A metal-binding cysteine marks the active site of peptide deformylase, the enzyme that removes the formyl group from newly made proteins. The target here is the deformylase of an unclassified Candidatus Omnitrophota bacterium, possibly just one domain of it, and the binder is a 74-residue minibinder.

Target sequence: MSLLKLRTYPDPVLKRQAAPHQTFGPLDQKLFDDMIETMYRDDGVGLAAPQVGISKRIFVCSPRMTRGEEYVMVNPVIEKATGAAVAAEGCLSLPGISADVERATEVRLTYQDRSGRLHRIEVYDFFARVVQHEMDHLNGKLLIDHFTGKKREELLGQYEKTRTAGDVSKLQD

Starting binder: QELEELFKLVRMFAKSKDREERRKILREIRKLVEELEKKGIDIEIPDFDDDEEVENFKRFVKYLVMKENGRIRF

Here is the predicted structure of the unmutated complex.
Amino acid sequence: MSLLKLRTYPDPVLKRQAAPHQTFGPLDQKLFDDMIETMYRDDGVGLAAPQVGISKRIFVCSPRMTRGEEYVMVNPVIEKATGAAVAAEGCLSLPGISADVERATEVRLTYQDRSGRLHRIEVYDFFARVVQHEMDHLNGKLLIDHFTGKKREELLGQYEKTRTAGDVSKLQD
Amino acid sequence: QELEELFKLVRMFAKSKDREERRKILREIRKLVEELEKKGIDIEIPDFDDDEEVENFKRFVKYLVMKENGRIRF
């Protein structure tokens, strides 16, 4: 039971550049809360607003998967990214596929929290990976867009088979 | 595999309302955590008398299973 409708490839909203977000009133707080609940309902470590049909530069994440420790990141900007590691990533907007993606292991970013207050932080390893994945969504870049040629075609073929057969979670709550 | 078994046990603990059943399950959870720590997987155990901490722990163990299987949803 999702509070917000999850958008999946090839929904055009997933390919747009998201616009800056300017407001932090009660309706915006409800959106942030609804995104957090949707993220947890779908067992995601992150969720970007385009994935729920809202083309705004907002994402939420829970790098420790712990309720109460979520981040709301509005208008995030990566200032510096260093290091490199390859690891598997999946995406709520591409159910049933997973692929190895190279990401920086250390990221410095700025963002506004849910109150509009500016933060500058450095994040590492898995948290850095989550941030970079969600930033891609804000720039209209999906997991499959990290690949070209035959590999991209294989991932899309795998995705189309999953859509036809349905996606079945391996673990139940 | 050990992480999947841990998730199953934590889920059973969270659903159980029987004090004796919860004690049995908790003993198995502690045994598995100890085995995982010997393998270098450090798992912070919650306060099992706090339902919110147990639910967060269940969510965290589920994430560990998904991570090991390459299935984390970003």
């Amino acid at each position: 039971m999702s509070l917000l409708k999850l958008r999946t490839y090839p929904d055009p909203v997933l390919k747009r550049q998201a616009a800056p977000h300017q407001t932090f009133g009660p309706l915006d707080q409800k959106l942030f809360d609804d995104m957090i609940e949707t993220m947890y309902r779908d067992d995601g470590v992150g969720l970007a607003a385009p994935q729920v049909g809202i083309s705004k530069r907002i994402f939420v994440c829970s790098p420790r998967m712990t309720r109460g420790e979520e981040y709301v990141m509005v208008n995030p900007v990566i200032e510096k990214a260093t290091g490199a590691a390859v690891a598997a990533e999946g995406c709520l907007s591409l159910p049933g596929i997973s692929a190895d993606v190279e990401r920086a292991t250390e990221v410095r970013l700025t963002y506004q929290d849910r109150s509009g207050r500016l933060h500058r932080i450095e994040v590492y390893d898995f948290f850095a990976r989550v941030v970079q994945h969600e930033m891609d969504h804000l720039n209209g870049k999906l997991l499959i867009d990290h690949f070209t040629g035959k590999k991209r075609e294989e991932l899309l073929g795998q995705y189309e088979k999953t859509r036809t057969a349905g996606d079945v979670s391996k673990l139940q709550d | 595999q050990e992480l999947e078994e841990l998730f199953k046990l934590v889920r059973m603990f969270a659903k159980s309302k029987d004090r004796e059943e919860r004690r049995k399950i908790l003993r198995e959870i502690r045994k598995l955590v100890e085995e995982l720590e010997k393998k270098g997987i450090d798992i912070e155990i919650p306060d099992f008398d706090d339902d919110e901490e147990v639910e967060n722990f269940k969510r965290f163990v589920k994430y560990l299973v998904m991570k090991e299987n390459g299935r984390i949803r970003f």

All structures and binding outcomes here are computational estimates, and none has been measured. Each trial mutates the parent sequence, the best binder up to that point, and is compared with it.

What happens when the binder takes N56I and I72L together? Asn56, in its third helix, touches target Thr66 and Arg67 and hydrogen-bonds to the Arg67 backbone. Ile72, in its tail, lies against target Val45 and Phe126 and forms a backbone hydrogen bond with Gly90. The pair scores far below the parent sequence and is dropped. The binder can no longer be placed reliably, so new contacts cannot be read. Losing the asparagine amide may matter, but this trial cannot separate the mutations.

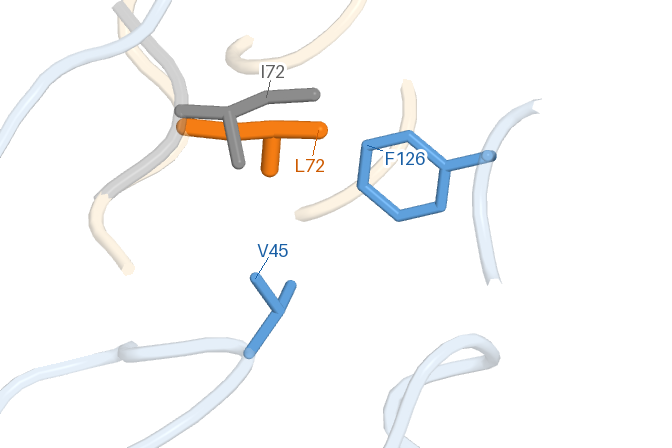
I72L near target Val45 and Phe126, with the old side chain gray, the new one orange and target residues blue. Throughout, dashed lines are the polar contacts of just the one model drawn; the text counts only contacts that most of the models share.

How do N69R and F74Y fare? Binder Asn69 has no lasting contact with the target, while the terminal Phe74 sits among target Val45, Glu89, Phe126, Arg129, Val130 and His133. The result is a predicted gain, and both mutations are kept. Arg69 hydrogen-bonds to the backbone of target Ser169, and Tyr74 retains the ring's neighbors while adding a hydrogen bond from its backbone to His133. Either the longer arginine or the more polar ring could be responsible.

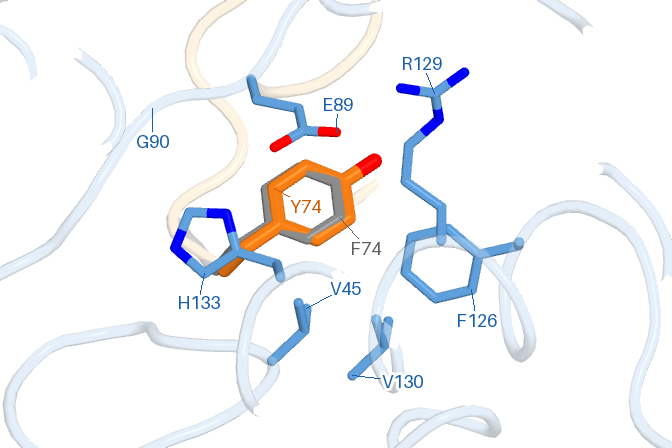
F74Y among target Val45, Glu89, Gly90, Phe126, Arg129, Val130 and His133.

What does M66Y do to a third-helix methionine that rests against target Leu171? It is predicted to strengthen binding greatly and joins the parent sequence. Tyr66 lies against target Asp43, Lys170 and Leu171, hydrogen-bonding to Asp43 and the Leu171 backbone. Tyrosine probably suits this spot because it combines a broad ring with a hydroxyl that methionine lacks. Nearby, binder Lys58 gains a salt bridge to target Asp173, though Tyr74 loses its backbone bond to target Gly90.

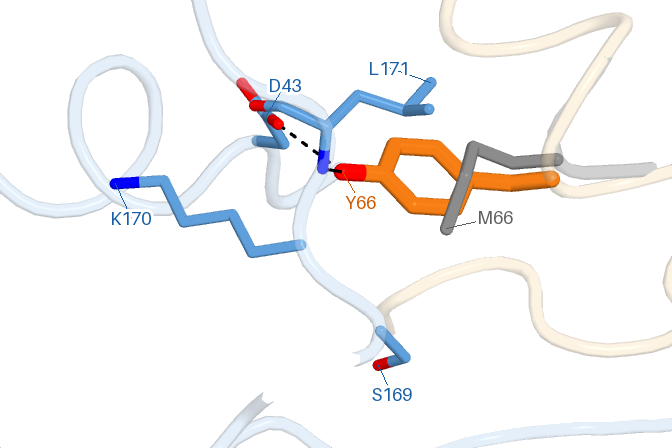
M66Y beside target Asp43, Ser169, Lys170 and Leu171.

What follows from I72V, which shortens the binder side chain touching target Val45 and Phe126? The design scores level with the parent sequence and is not adopted. Valine keeps both contacts and the backbone bond to target Gly90, so isoleucine's extra carbon seems dispensable.

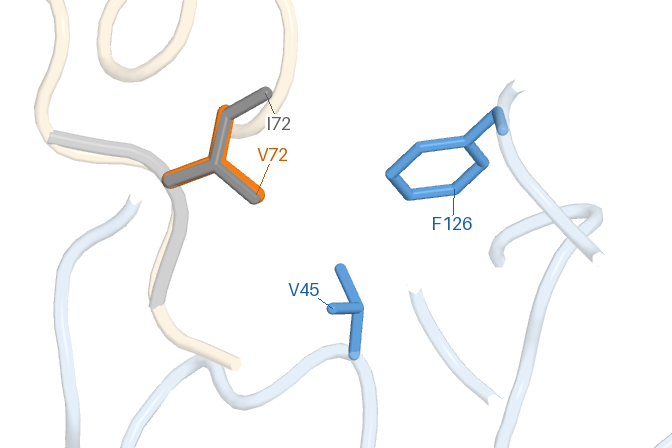
I72V next to target Val45 and Phe126.

What if I72V comes with Y63L? Binder Ile72 has the contacts just described, and Tyr63, in the third helix, touches target Met65 and Phe126. This design is a better predicted binder, and both mutations carry forward. Leu63 meets target Val45 and Arg64 as well as Met65 and Phe126, while Val72 preserves the isoleucine's contacts. Since I72V alone was neutral, Y63L is the likelier source, perhaps because a compact aliphatic side chain fits this largely nonpolar patch more closely.

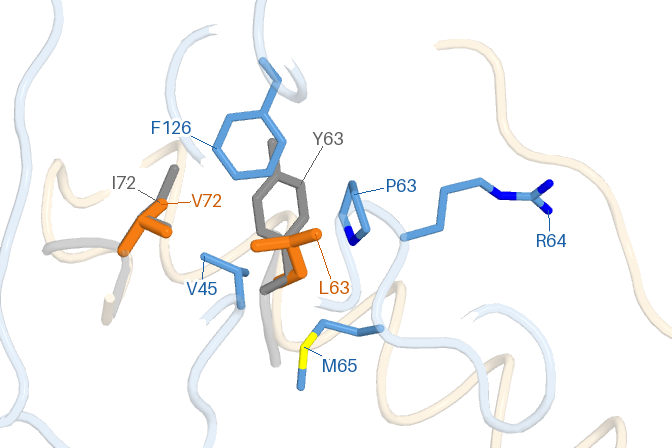
I72V and Y63L with target Val45, Pro63, Arg64, Met65 and Phe126.

How does the third helix respond to R59E and F60L? Binder Arg59 lies against target Tyr40, Met65 and the like-charged Arg67, and Phe60 against target Arg64. The predicted loss is large, and neither mutation stays. Glu59 gives up the arginine's contacts and sits near the negative target residues Asp43 and Asp173, while Leu60 only grazes Arg64. Binder Asn56 also loses its hold on target Arg67. Charge repulsion and reduced packing are both plausible causes.

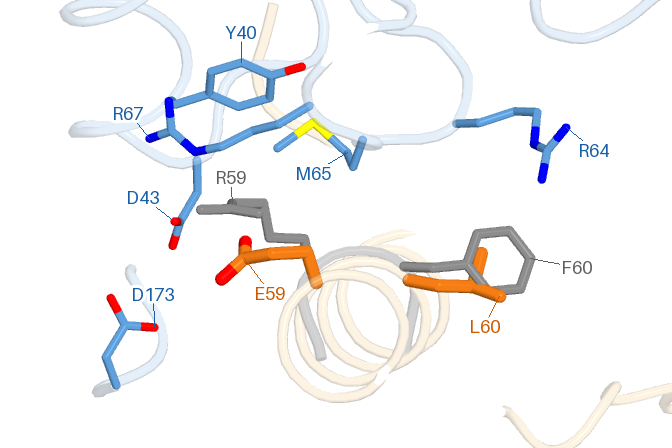
R59E and F60L with target Tyr40, Asp43, Arg64, Met65, Arg67 and Asp173.

What is the effect of Y66D with K67F? Binder Tyr66 spans target Asp43 and Leu171, and binder Lys67 touches target Phe126. The mutant is a much poorer predicted binder and is discarded. Phe67 still meets Phe126, but Asp66 makes no lasting contact, and binder Arg11 loses its bonds to the backbone of target Gln172 and Asp173. A short, negative side chain probably cannot replace the ring beside Asp43, although K67F may share the blame.

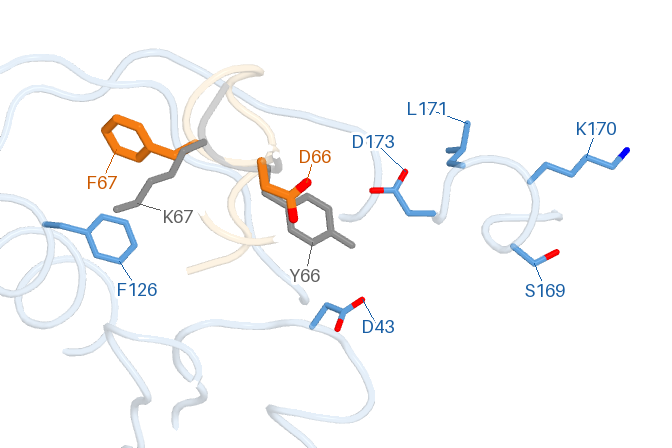
Y66D and K67F with target Asp43, Phe126, Lys170, Leu171 and Asp173.

Do K8N and I41T make a difference? Binder Lys8, in the first helix, and Ile41, in a loop, have no regular target partners. Predicted binding is essentially unchanged, so the parent sequence stands. The replacements also stay off the target, which likely explains the tie.

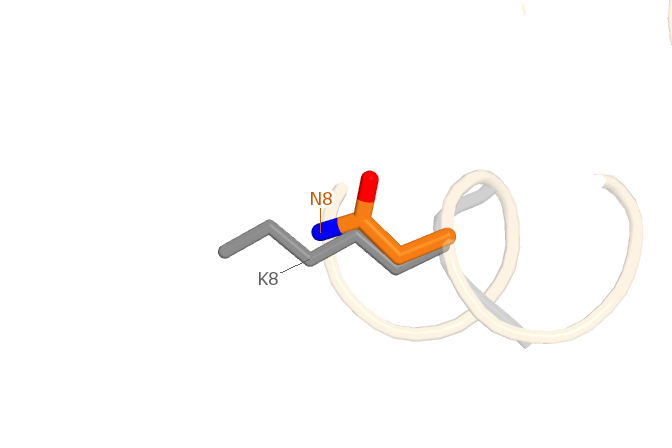
K8N, with no target residue close enough to draw.

What about L32V and I43V, which trim a binder leucine in the second helix and an isoleucine in a loop, both off the interface? The pair scores about the same as the parent sequence and is not kept. Neither valine engages the target, and the fold apparently tolerates the smaller side chains.

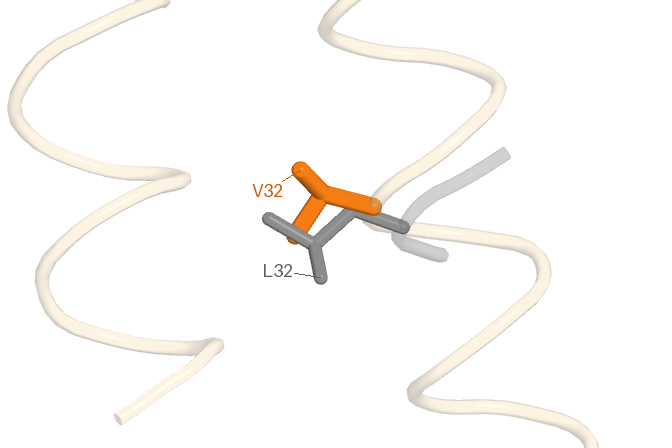
L32V, with no target residue nearby to show.

How does K8N behave alone, replacing that unengaged binder lysine? It brings neither a predicted gain nor a loss and is set aside. Asn8 remains off the target. Binder Lys15 picks up a hydrogen bond to the backbone of target Asp173, without evident benefit.

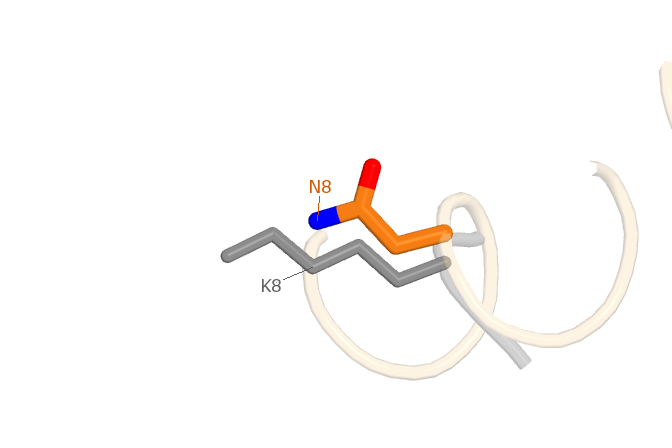
K8N, with the target too distant to be drawn.

And when K8N is paired with K39A, at a second-helix lysine that also lacks a target partner? Predicted binding again holds steady, and the parent sequence is retained. Neither new residue meets the target, so these two positive charges appear unnecessary for the interface.

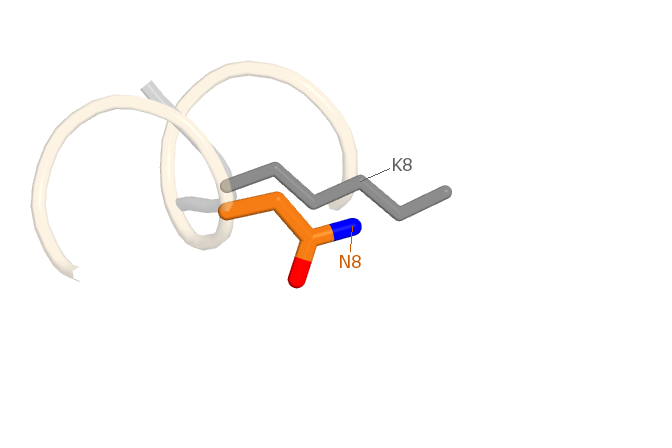
K8N, without any target residue in drawing range.

What comes of E28Q, which neutralizes a second-helix glutamate that has no hold on the target? The mutant is a comparable predicted binder and is not taken up. Gln28 forms no contact either, suggesting that charge here matters little.

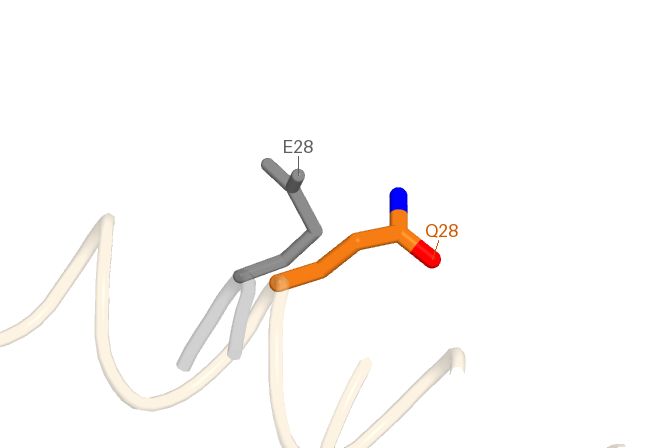
E28Q, with no target residue near enough to appear.

Where do D49S and K67M leave the design? Binder Asp49 is in a loop off the interface, whereas Lys67 leans on target Phe126. The design scores on a par with the parent sequence, which stays in place. Ser49 finds no partner, and Met67 keeps the Phe126 contact. That contact probably relies on the side chain's nonpolar length more than its charge.

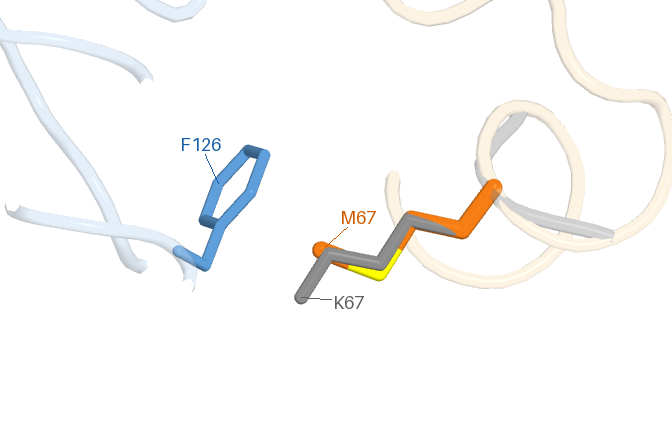
K67M beside target Phe126.

What does N56L do at the binder asparagine that touches target Thr66 and Arg67 and bonds to the Arg67 backbone? It is predicted to weaken binding sharply and is rejected. Leu56 merely brushes Arg67, and binder Arg59 and Leu63 lose contact with target Arg67 and Val45, respectively. Leucine has no side-chain group for hydrogen bonding, so the amide likely helps position the helix on this target loop. That reading also fits the earlier design containing N56I.

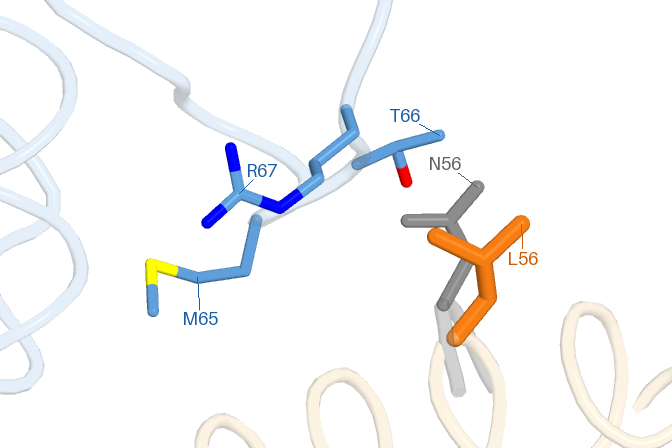
N56L near target Met65, Thr66 and Arg67.

How do F60I and Y66V compare with the rings they replace? Binder Phe60 rests on target Arg64, and Tyr66 on target Asp43, Lys170 and Leu171. The design scores far below the parent sequence and goes no further. Ile60 only skims target Arg64, Met65 and Thr66, and Val66 has no dependable contact. Both side chains seem too short, and their branching near the backbone is unfavorable in a helix, but their separate effects are unknown.

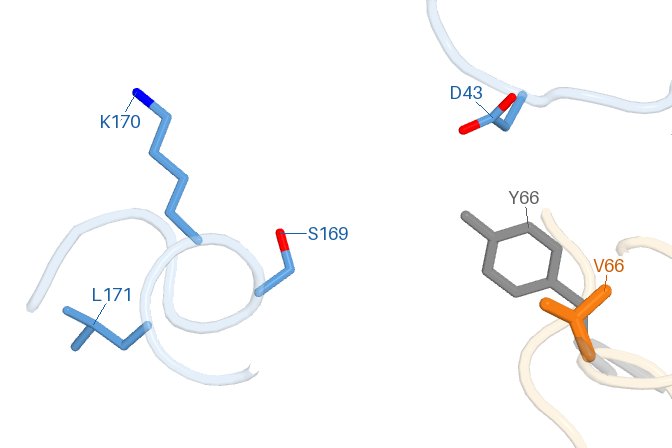
Y66V with target Asp43, Ser169, Lys170 and Leu171.

Does K39A, by itself, matter at a binder lysine that stays off the target? Predicted binding hardly moves, and the mutation is left out. Ala39 is likewise uninvolved, consistent with its neutral pairing with K8N.

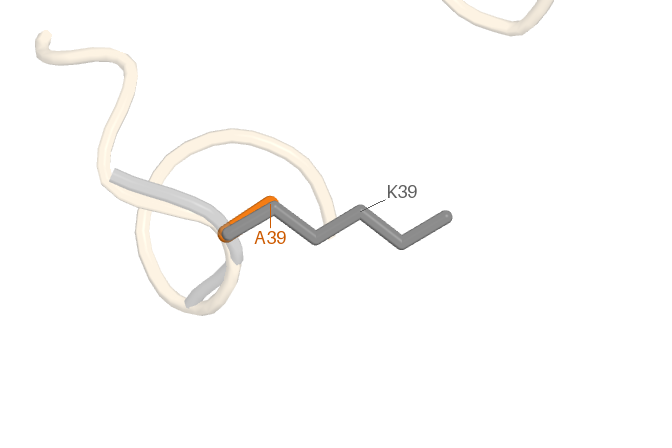
K39A, with no target residue close enough to show.

What does L32V do alone, at the second-helix leucine outside the interface? It scores much like the parent sequence and is not carried forward. Val32 does not engage the target, so the smaller side chain presumably leaves the binding surface intact.

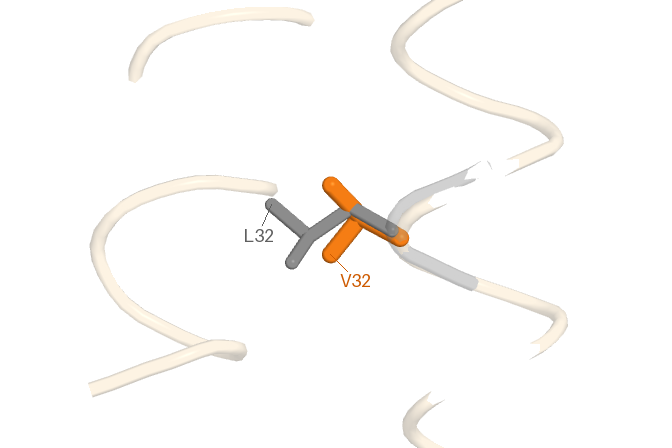
L32V, with no target residue within drawing distance.

The best design overall carries Y63L, M66Y, N69R, I72V and F74Y. It scores far above the starting binder, and its interface is predicted with confidence.

Final binder: QELEELFKLVRMFAKSKDREERRKILREIRKLVEELEKKGIDIEIPDFDDDEEVENFKRFVKLLVYKERGRVRY

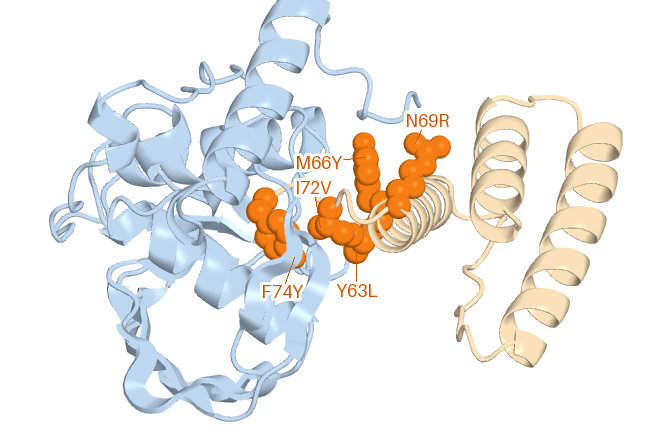
The final complex, with the target pale blue, the binder pale orange and side chains that differ from the start as orange spheres.

The predictions favor an interface carried by the binder's third helix and tail. The clearest preferences are tyrosine at position 66, bridging target Asp43 and Leu171, and asparagine at 56, bonding to the target Arg67 backbone. Leucine appears to suit position 63, against target Val45, Met65 and Phe126. Arg59 and Phe60 are worth retaining, though neither was changed alone, and position 67 accepts lysine or methionine.

In the tail, the models favor valine or isoleucine at 72 and tyrosine at 74, near target Arg129, Val130 and His133, although that tyrosine was only tested together with Arg69. Several contacts were never mutated: binder Lys62 forms salt bridges with target Asp43 and Asp173, Arg73 pairs with target Asp167 and the Val45 backbone, and Phe7 and Arg11 hold the target's C-terminal end.

The predictions argue against aliphatic residues at 56 and, less firmly, against short side chains at 66, loss of the ring at 60 and negative charge at 59. The mutations tried away from the interface offer no predicted gain.